The target was an archaeal thioredoxin.

Target sequence: MSSPEATSAPIHVESSDHLDELITDHEVVLVDYHAEWCGPCKMLEPTVEEIAEETDAVVAKVDIDELQELARSQQIRSVPTLQFYAHGEQLKEVIGVQSKEDLVDIIDAAA

Starting minibinder, 88 residues: GILPKNVQKKLFERTSKIFDELFDKYKKYDTRILRAAKSYLQNYGMKDPEVFLNYLNELLKDPKYSEKQKEILKEFIEKFKELLKEFQ

Here is the predicted structure of the unmutated complex.
């Protein structure tokens, strides 16, 4: 069992199957594709942490260097890239750093 | 130096196509170096091609990338430099 804070904090995705499970099991999922060498990804971290804490969206973080085949299959060619899922379907993809307000607006519209 | 905005946009679009071409060509290879280069372009834009080239040269010096990855990036750099001649 994950800790009580797992749903209030971003979840590290361990595999393609893990990501599929998150997308299927939760009403709204924000997927944050990132990498260790990506400065702007680090700038985005506080924002996605606040979203996980303050909204009902599940934040799933995918390290594209750890999950290279997943990144390839999703055609992730730059980071950060954010994908929004609602009820198992991808609703939107945005590329680059986004403000918390813009991300929350997308999440609210998806709910 | 800093390019005019319309040139920045056109060069960004043309450069993005070079990335797409190489991602397709090398789809069976480790192309993490191309993702790093493309991510820089997406995050910072094409304001000054010399600044972008300096970043790419730093990637060529980074020991975490394999020799094959660096060969792929050099192919990108050659195509990018040829593209720049059209914007003189």
């Amino acid at each position: 069992m994950s800790s009580p804070e797992a749903t209030s904090a971003p979840i590290h995705v361990e595999s393609s199957d893990h990501l599929d499970e998150l997308i299927t099991d939760h009403e709204v999922v924000l997927v944050d594709y990132h990498a260790e060498w990506c400065g702007p990804c680090k700038m985005l971290e506080p924002t996605v942490e606040e979203i996980a804490e303050e909204t009902d969206a599940v934040v799933a973080k995918v390290d594209i260097d750890e999950l290279q085949e997943l990144a390839r299959s999703q055609q992730i060619r730059s980071v950060p890239t954010l994908q929004f899922y609602a009820h198992g379907e991808q609703l939107k993809e945005v590329i680059g750093v986004q403000s918390k307000e813009d991300l929350v607006d997308i999440i609210d519209a998806a709910a | 130096g800093i390019l005019p905005k319309n040139v920045q946009k056109k060069l960004f679009e043309r450069t993005s196509k070079i990335f797409d071409e190489l991602f397709d060509k090398y789809k069976k290879y480790d192309t993490r170096i191309l993702r790093a280069a493309k991510s820089y372009l997406q995050n910072y834009g094409m304001k000054d091609p010399e600044v972008f080239l300096n970043y790419l040269n730093e990637l060529l010096k980074d020991p975490k990338y394999s020799e094959k990855q660096k060969e792929i990036l050099k192919e990108f750099i050659e195509k990018f430099k040829e593209l720049l001649k059209e914007f003189q």

All structures and effects on binding here are a prediction model's guesses, presumably reasonable ones, and none was measured.

Round 1 made the change Y44F in helix 2 of the starting binder, which served as the first template. Y44 had only grazed the target's P40. Computed binding went down sharply, and the variant could not be placed on the target with confidence. Phenylalanine lacks only the hydroxyl of tyrosine, so that group may have mattered, although such a faint contact did not explain so large a loss.

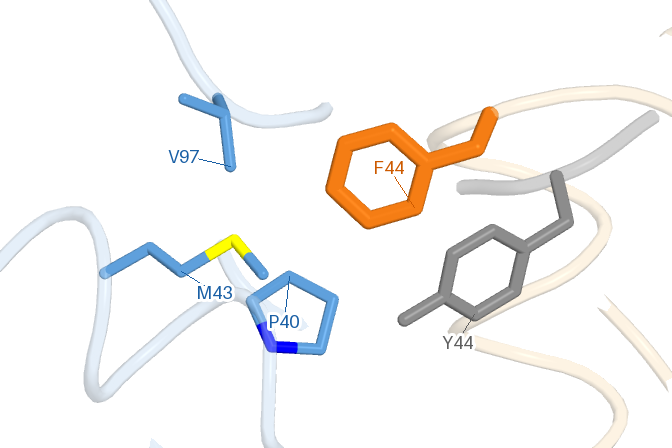
Y44F is shown with the old side chain in gray, the new one in orange, and target residues P40, M43 and V97 in blue. Dashes in these pictures mark polar contacts in a single prediction; the discussion ignores those that don't recur across predictions.

Round 2 tried K38R/P49A. In helix 2, K38 had rested against the target's S78, while P49 in helix 3 had no consistent contact with the target. The pair was expected to help, and it became the template. R38 lay against both R77 and S78 of the target, and A49 stayed out of the interface. Arginine's flat guanidinium group can stack on another arginine despite their shared charge, which may have contributed, but neither change was tested alone.

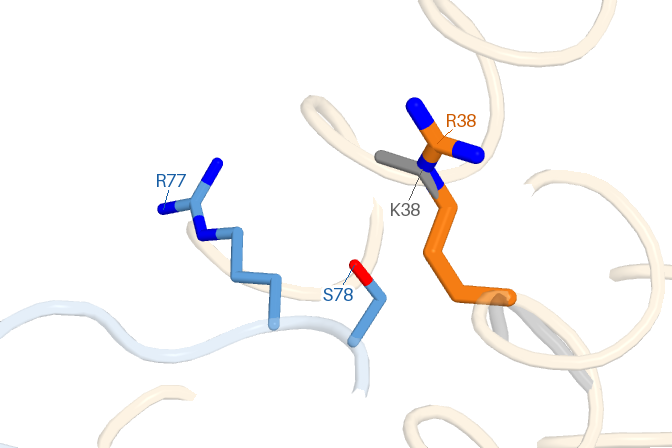
K38R is shown beside target residues R77 and S78.

In round 3, D30L replaced a loop aspartate that had brushed the target's Q68. This was expected to hurt badly, and no reliable bound arrangement emerged. An aspartate just ahead of a helix often caps it by accepting hydrogen bonds from the backbone, which a leucine side chain cannot do. The change may therefore have disturbed the start of the binder's helix 2.

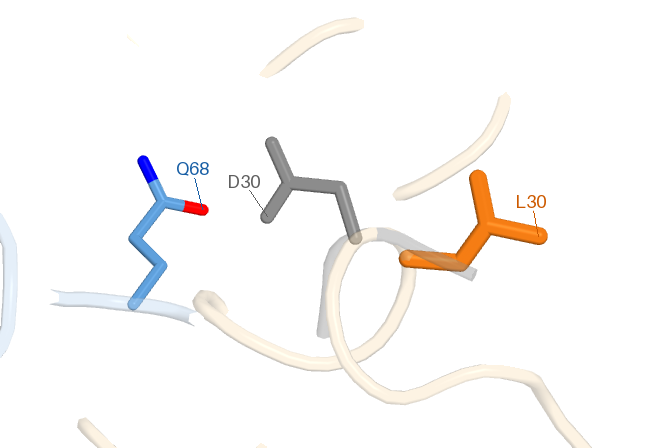
D30L is laid onto the template's pose, near target residue Q68.

Round 4 tested K27A, at a loop position that had formed a backbone hydrogen bond with the target's R72. Computed binding went up, and the change was carried into the template. A27 made only slight contact with R72, so the hydrogen bond was apparently dispensable. Removing a positive charge near the target's arginine was one plausible source of the gain.

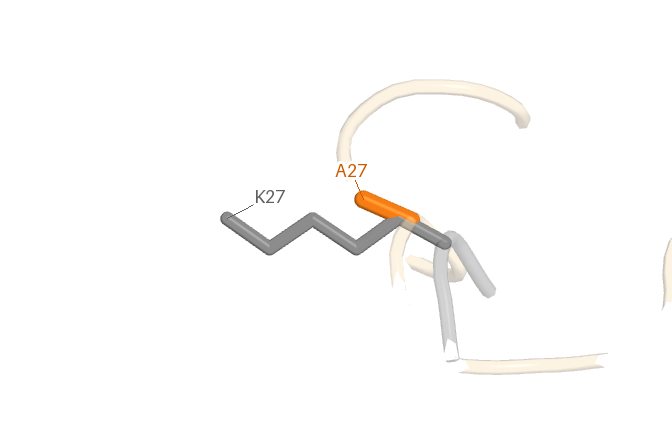
K27A is shown with no target residue close enough to be drawn.

Round 5 combined F23Y/Q42I. F23 in helix 1 had leaned on the target's R77, and Q42 in helix 2 on the target's I95. Together the changes sent computed binding far down. Both new residues kept those partners, and Y23 even added a hydrogen bond to the backbone of R77, so the contacts did not account for the loss. The cost of burying a hydroxyl, or of placing a beta-branched residue in the helix, may have been responsible.

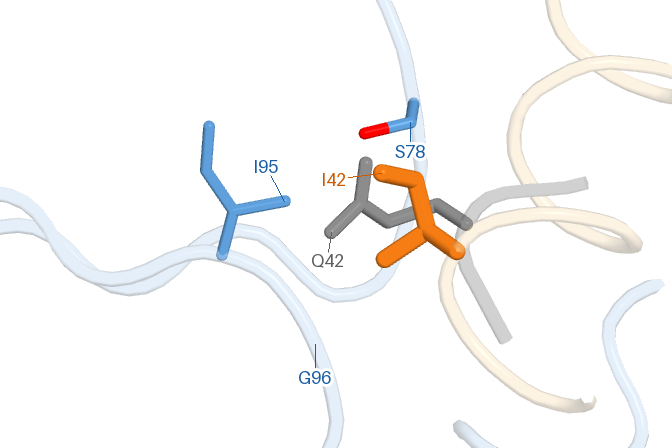
Q42I is shown with target residues S78, I95 and G96.

Round 6 introduced two tryptophans, D24W/K64W. D24 in helix 1 had formed a salt bridge with the target's R77, and the binder's loop residue K64 had just reached the target's W37. The pair was expected to hurt severely. The prediction settled on no dependable complex from which to read new contacts. The loss of the acid, the bulk of either ring, or some combination could have been the cause.

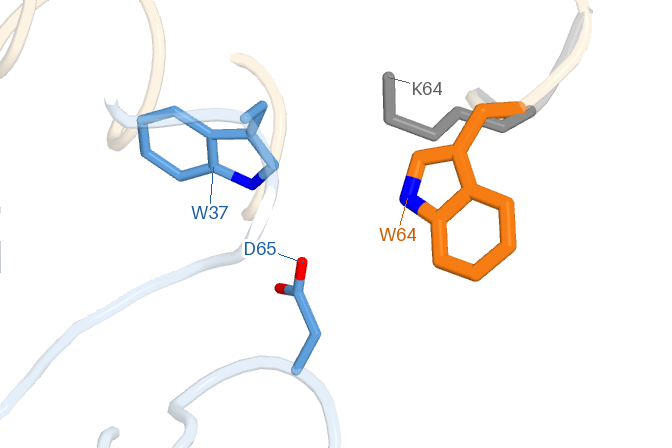
K64W is laid onto the template's pose, with target residues W37 and D65.

In round 7, R32T changed a helix 2 arginine that had lain against the target's D65 and Q68. Computed binding went down. T32 made only glancing contact with those two residues and with the target's W37. Threonine was probably too short to cover this polar patch, and it offered no positive charge to complement D65.

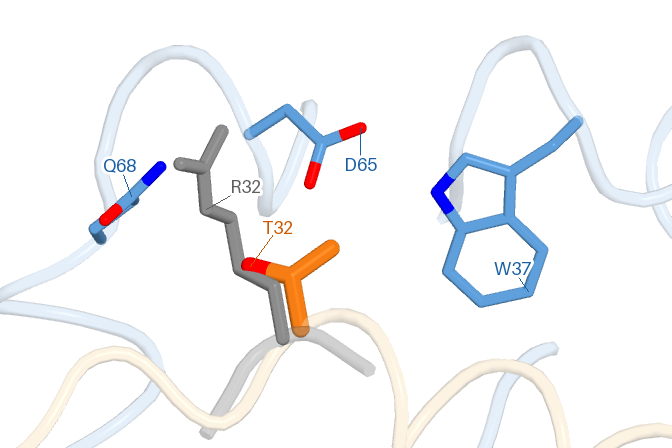
R32T is shown with target residues W37, D65 and Q68.

Round 8 paired R38V/K64L. R38 had rested on the target's R77 and S78, and K64 had skimmed the target's W37. A steep drop in computed binding followed, and the binder's position on the target became uncertain. Valine is short and less suited to a helix than arginine, which made it a reasonable suspect, but its effect could not be separated from the leucine's.

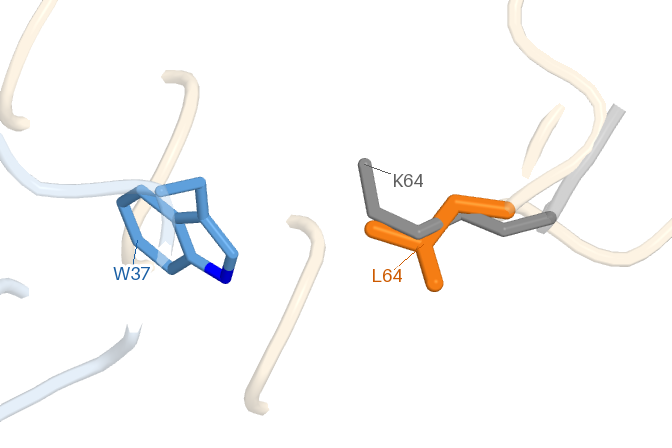
K64L is laid onto the template's pose, next to target residue W37.

Round 9 tried A27E, where the template's alanine had lightly touched the target's R72. Computed binding stayed about level, and the template kept A27. E27 likewise only grazed R72 and formed no salt bridge with it. With alanine and glutamate performing alike, losing the lysine seemed to have mattered more than supplying an opposite charge.

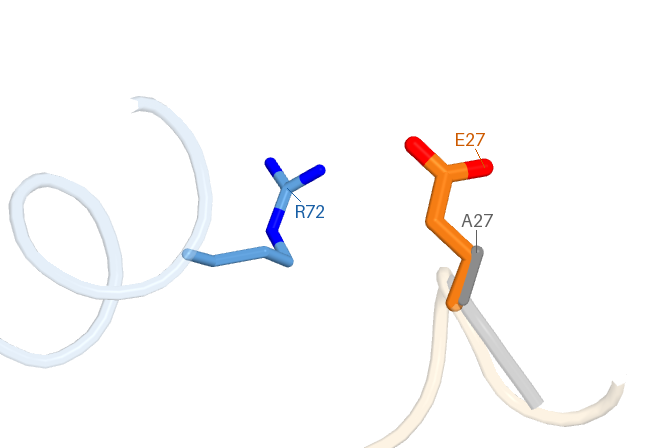
A27E is shown near target residue R72.

Round 10 made the change Y44K. In this template, the ring of Y44 sat against the target's P40. The change was expected to hurt, and K44 held no lasting contact with the target. Aromatic rings fit well against proline, and a flexible, charged chain was probably a poor substitute. Since phenylalanine had also done badly in round 1, a ring alone did not appear sufficient here.

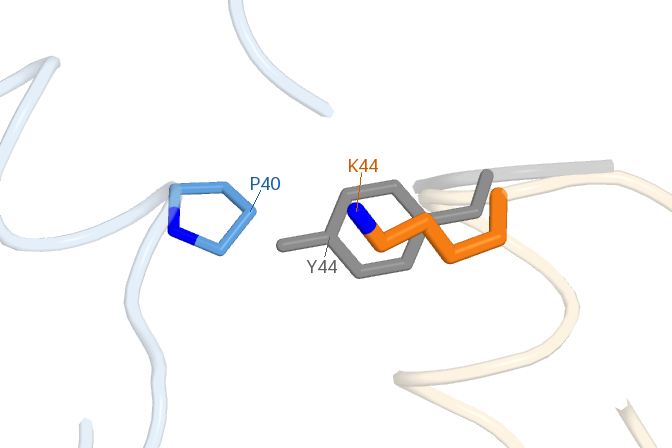
Y44K is shown beside target residue P40.

In round 11, F23M replaced the helix 1 ring that lay against the target's R77. Computed binding fell a long way, and the model found no convincing placement for the binder. Methionine is hydrophobic but lacks the flat, rigid face that phenylalanine can offer an arginine. That shape may have supported R77, the packing of the binder's own helices, or both.

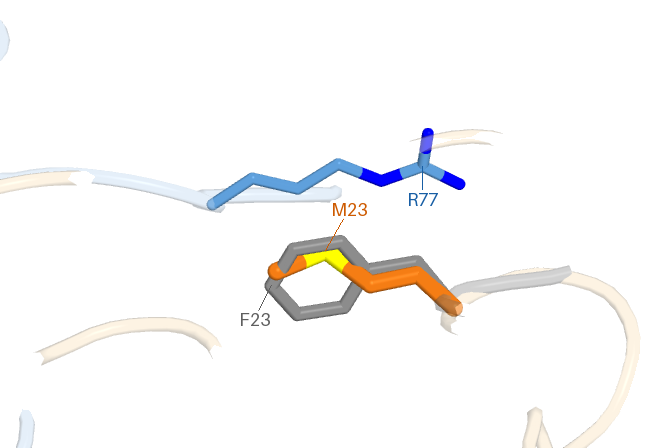
F23M is laid onto the template's pose, with target residue R77.

Round 12 tested D20E/F23Y. Both old residues had engaged the target's R77, D20 through a salt bridge and F23 through packing. These changes were expected to hurt greatly, and they left the bound geometry unresolved. Each added only a small group, which suggested that the site around R77 had little room for adjustment. F23Y had now appeared in two heavy losses, though always alongside another change.

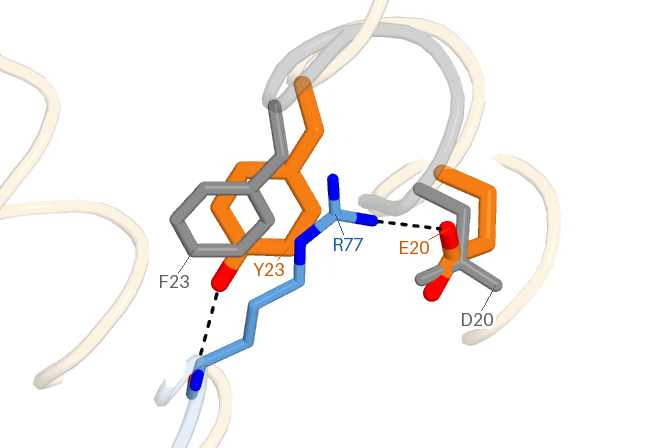
D20E/F23Y is shown with target residue R77.

Round 13 made the change R35I in helix 2. R35 had contacted the target's A71 and R77 and donated a hydrogen bond to the backbone of its I76. Computed binding went up, and this variant became the template. I35 nestled among the target's W37, I64, R77 and S78. Elsewhere, the binder's R32 gained a salt bridge with the target's D65, while the charge of its R38 came close to that of the target's R77. A compact hydrophobic side chain probably suited the nonpolar surface of W37 and I64 well enough to outweigh both the lost hydrogen bond and any repulsion.

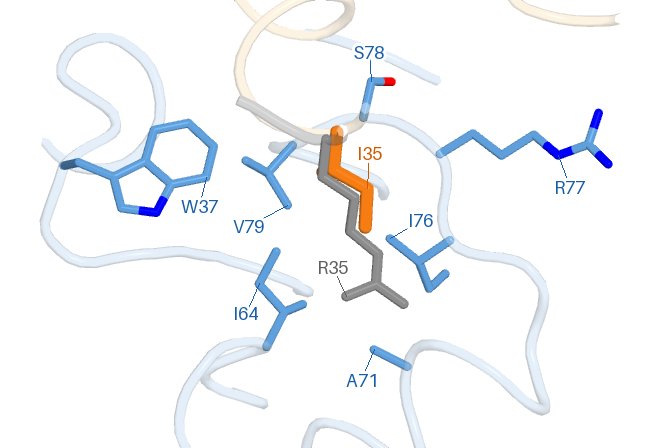
R35I is shown among target residues W37, I64, A71, I76, R77, S78 and V79.

Round 14 tried Q42M, at a glutamine that lay across the target's S78 and I95. The change was expected to make little difference and was not kept. M42 touched the same two residues, while the binder's R38 gained a hydrogen bond to S78 and no longer held its charge close to the target's R77. Methionine and glutamine have similar reach, which seemed to count for more here than polarity.

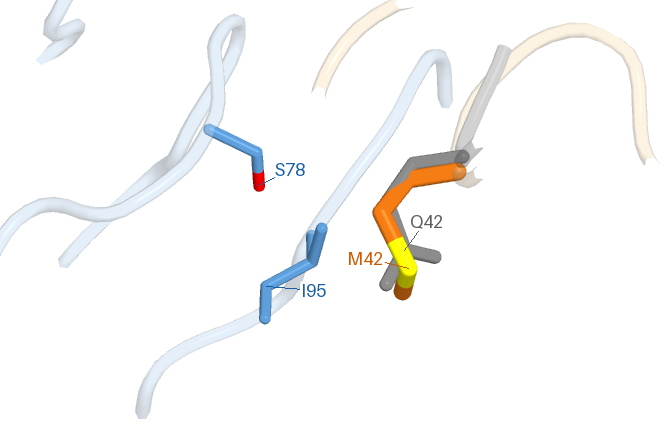
Q42M is shown with target residues S78 and I95.

Round 15 combined I35M/Y55A. I35 had fitted against the target's W37, I64, R77 and S78, whereas Y55 in helix 3 had no regular partner on the target. Computed binding went down heavily. M35 kept the same neighbours and A55 remained outside the interface, so the contacts offered no explanation. Removing a large aromatic residue may have weakened the binder's own fold, although methionine's flexibility could also have carried a cost.

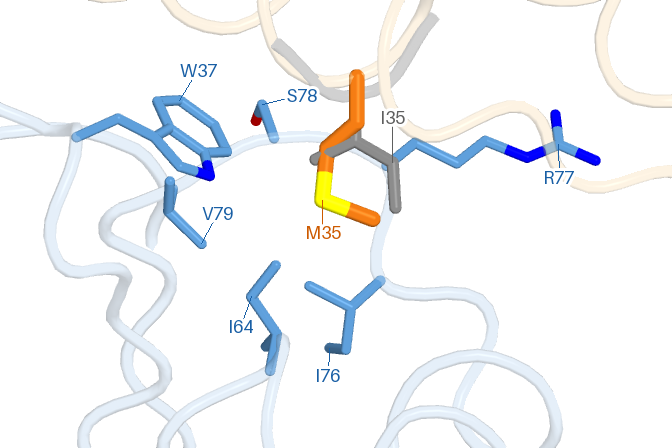
I35M is shown among target residues W37, I64, I76, R77, S78 and V79.

In round 16, I35V took one carbon from the same isoleucine, which touched the target's W37, I64, R77 and S78. Computed binding hardly moved, and I35 stayed in the template. V35 no longer reached I64 but retained the other partners. A smaller beta-branched hydrophobic residue was apparently enough, which suggested that contact with I64 had not been essential to the gain in round 13.

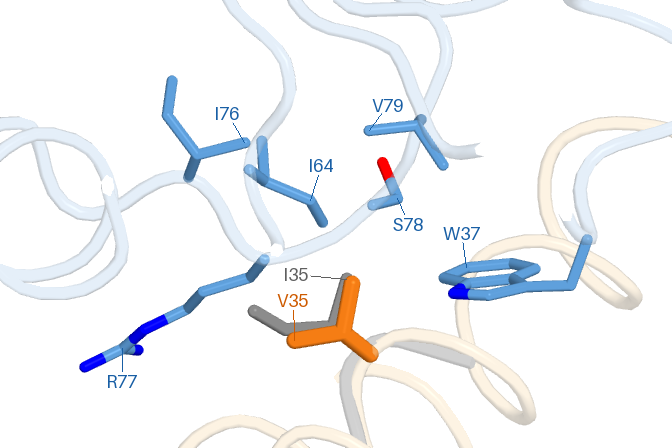
I35V is shown with target residues W37, I64, I76, R77, S78 and V79.

Round 17 tested D24T/R38K. D24 had made a salt bridge with the target's R77, and R38 had pressed against that same arginine, bringing two positive charges together. The pair was expected neither to help nor to hurt appreciably, and the template was left as it was. T24 scarcely met R77, while K38 still lay against it. The salt bridge may have been expendable with the binder's D20 still present, or its loss may have been offset by less repulsion at position 38.

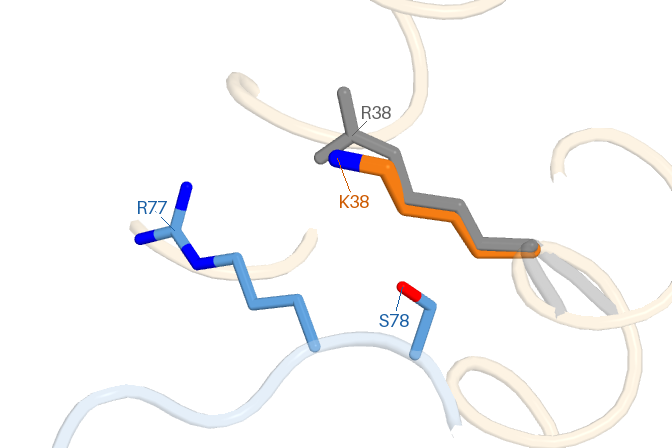
R38K is shown beside target residues R77 and S78.

Round 18 made the change K64M, at the binder's loop lysine on the fringe of the target's W37. Computed binding was essentially unchanged, and the lysine was retained. M64 made fuller contact with W37, but extra packing at this edge apparently added little. The position evidently did not need a charge, so the losses in rounds 6 and 8 more likely came from the accompanying changes or from side-chain shape.

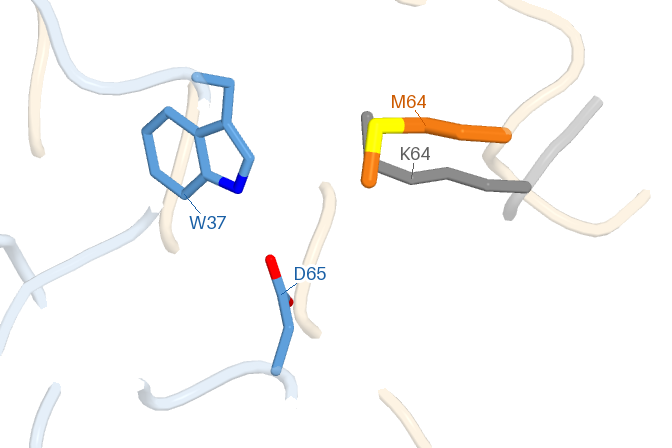
K64M is shown with target residues W37 and D65.

Round 19 paired R32K/R38V. R32 had formed a salt bridge with the target's D65 and had both packed against and hydrogen bonded to its Q68, while R38 had lain close against the target's R77. The combination was expected to hurt a great deal. K32 only brushed D65 and Q68, and V38 contacted the target's S78 instead of R77. Lysine kept the charge but seemingly lacked the reach and hydrogen-bonding geometry of arginine. Valine had also been part of the loss in round 8, so either change could have contributed.

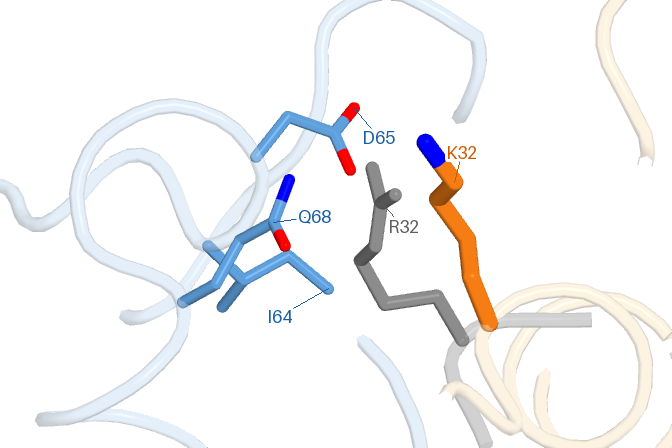
R32K is shown with target residues I64, D65 and Q68.

The best design overall was the template from round 13, which carried K27A/R35I/K38R/P49A. Its computed binding was far above that of the starting binder, and its interface was predicted with confidence.

Final sequence: GILPKNVQKKLFERTSKIFDELFDKYAKYDTRILIAARSYLQNYGMKDAEVFLNYLNELLKDPKYSEKQKEILKEFIEKFKELLKEFQ

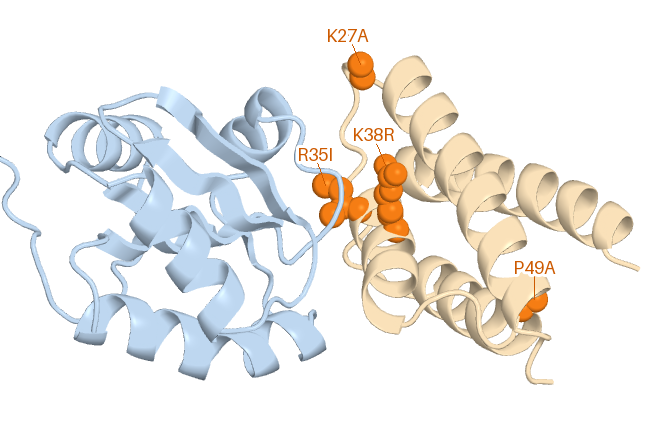
The whole final complex is shown with the target in pale blue, the binder in pale orange, and the side chains that differ from the start as orange spheres.

The predictions favored a binder that surrounded the target's R77 and laid a helix along its W37 and the loop running through S78 and V79. From helix 1, D20 and D24 formed salt bridges with R77, and F23 supplied an aromatic face. Methionine was disfavored at binder position 23, as were both pairs containing F23Y, one of which included D20E. D24 could give way to threonine, at least alongside R38K.

On helix 2, the predictions preferred arginine at 32 for the target's D65 and Q68, isoleucine or valine at 35 against its W37, and tyrosine at 44 on its P40. Binder position 38 did well with a long arginine or lysine, and position 42 accepted glutamine or methionine. The binder's A36 and S39 also lay against W37, and its S39 and N43 hydrogen bonded to the backbone of the target's V79, although these three were never varied.

At the edges, the predictions favored alanine or glutamate over lysine at binder position 27, and methionine at 64 brought no clear gain. They argued against leucine in place of D30 and, less certainly because these changes came in pairs, against valine at 38, isoleucine at 42, tryptophans at 24 and 64, and I35M/Y55A. Even conservative swaps such as Y44F, and changes to residues with little target contact, could carry a large predicted cost.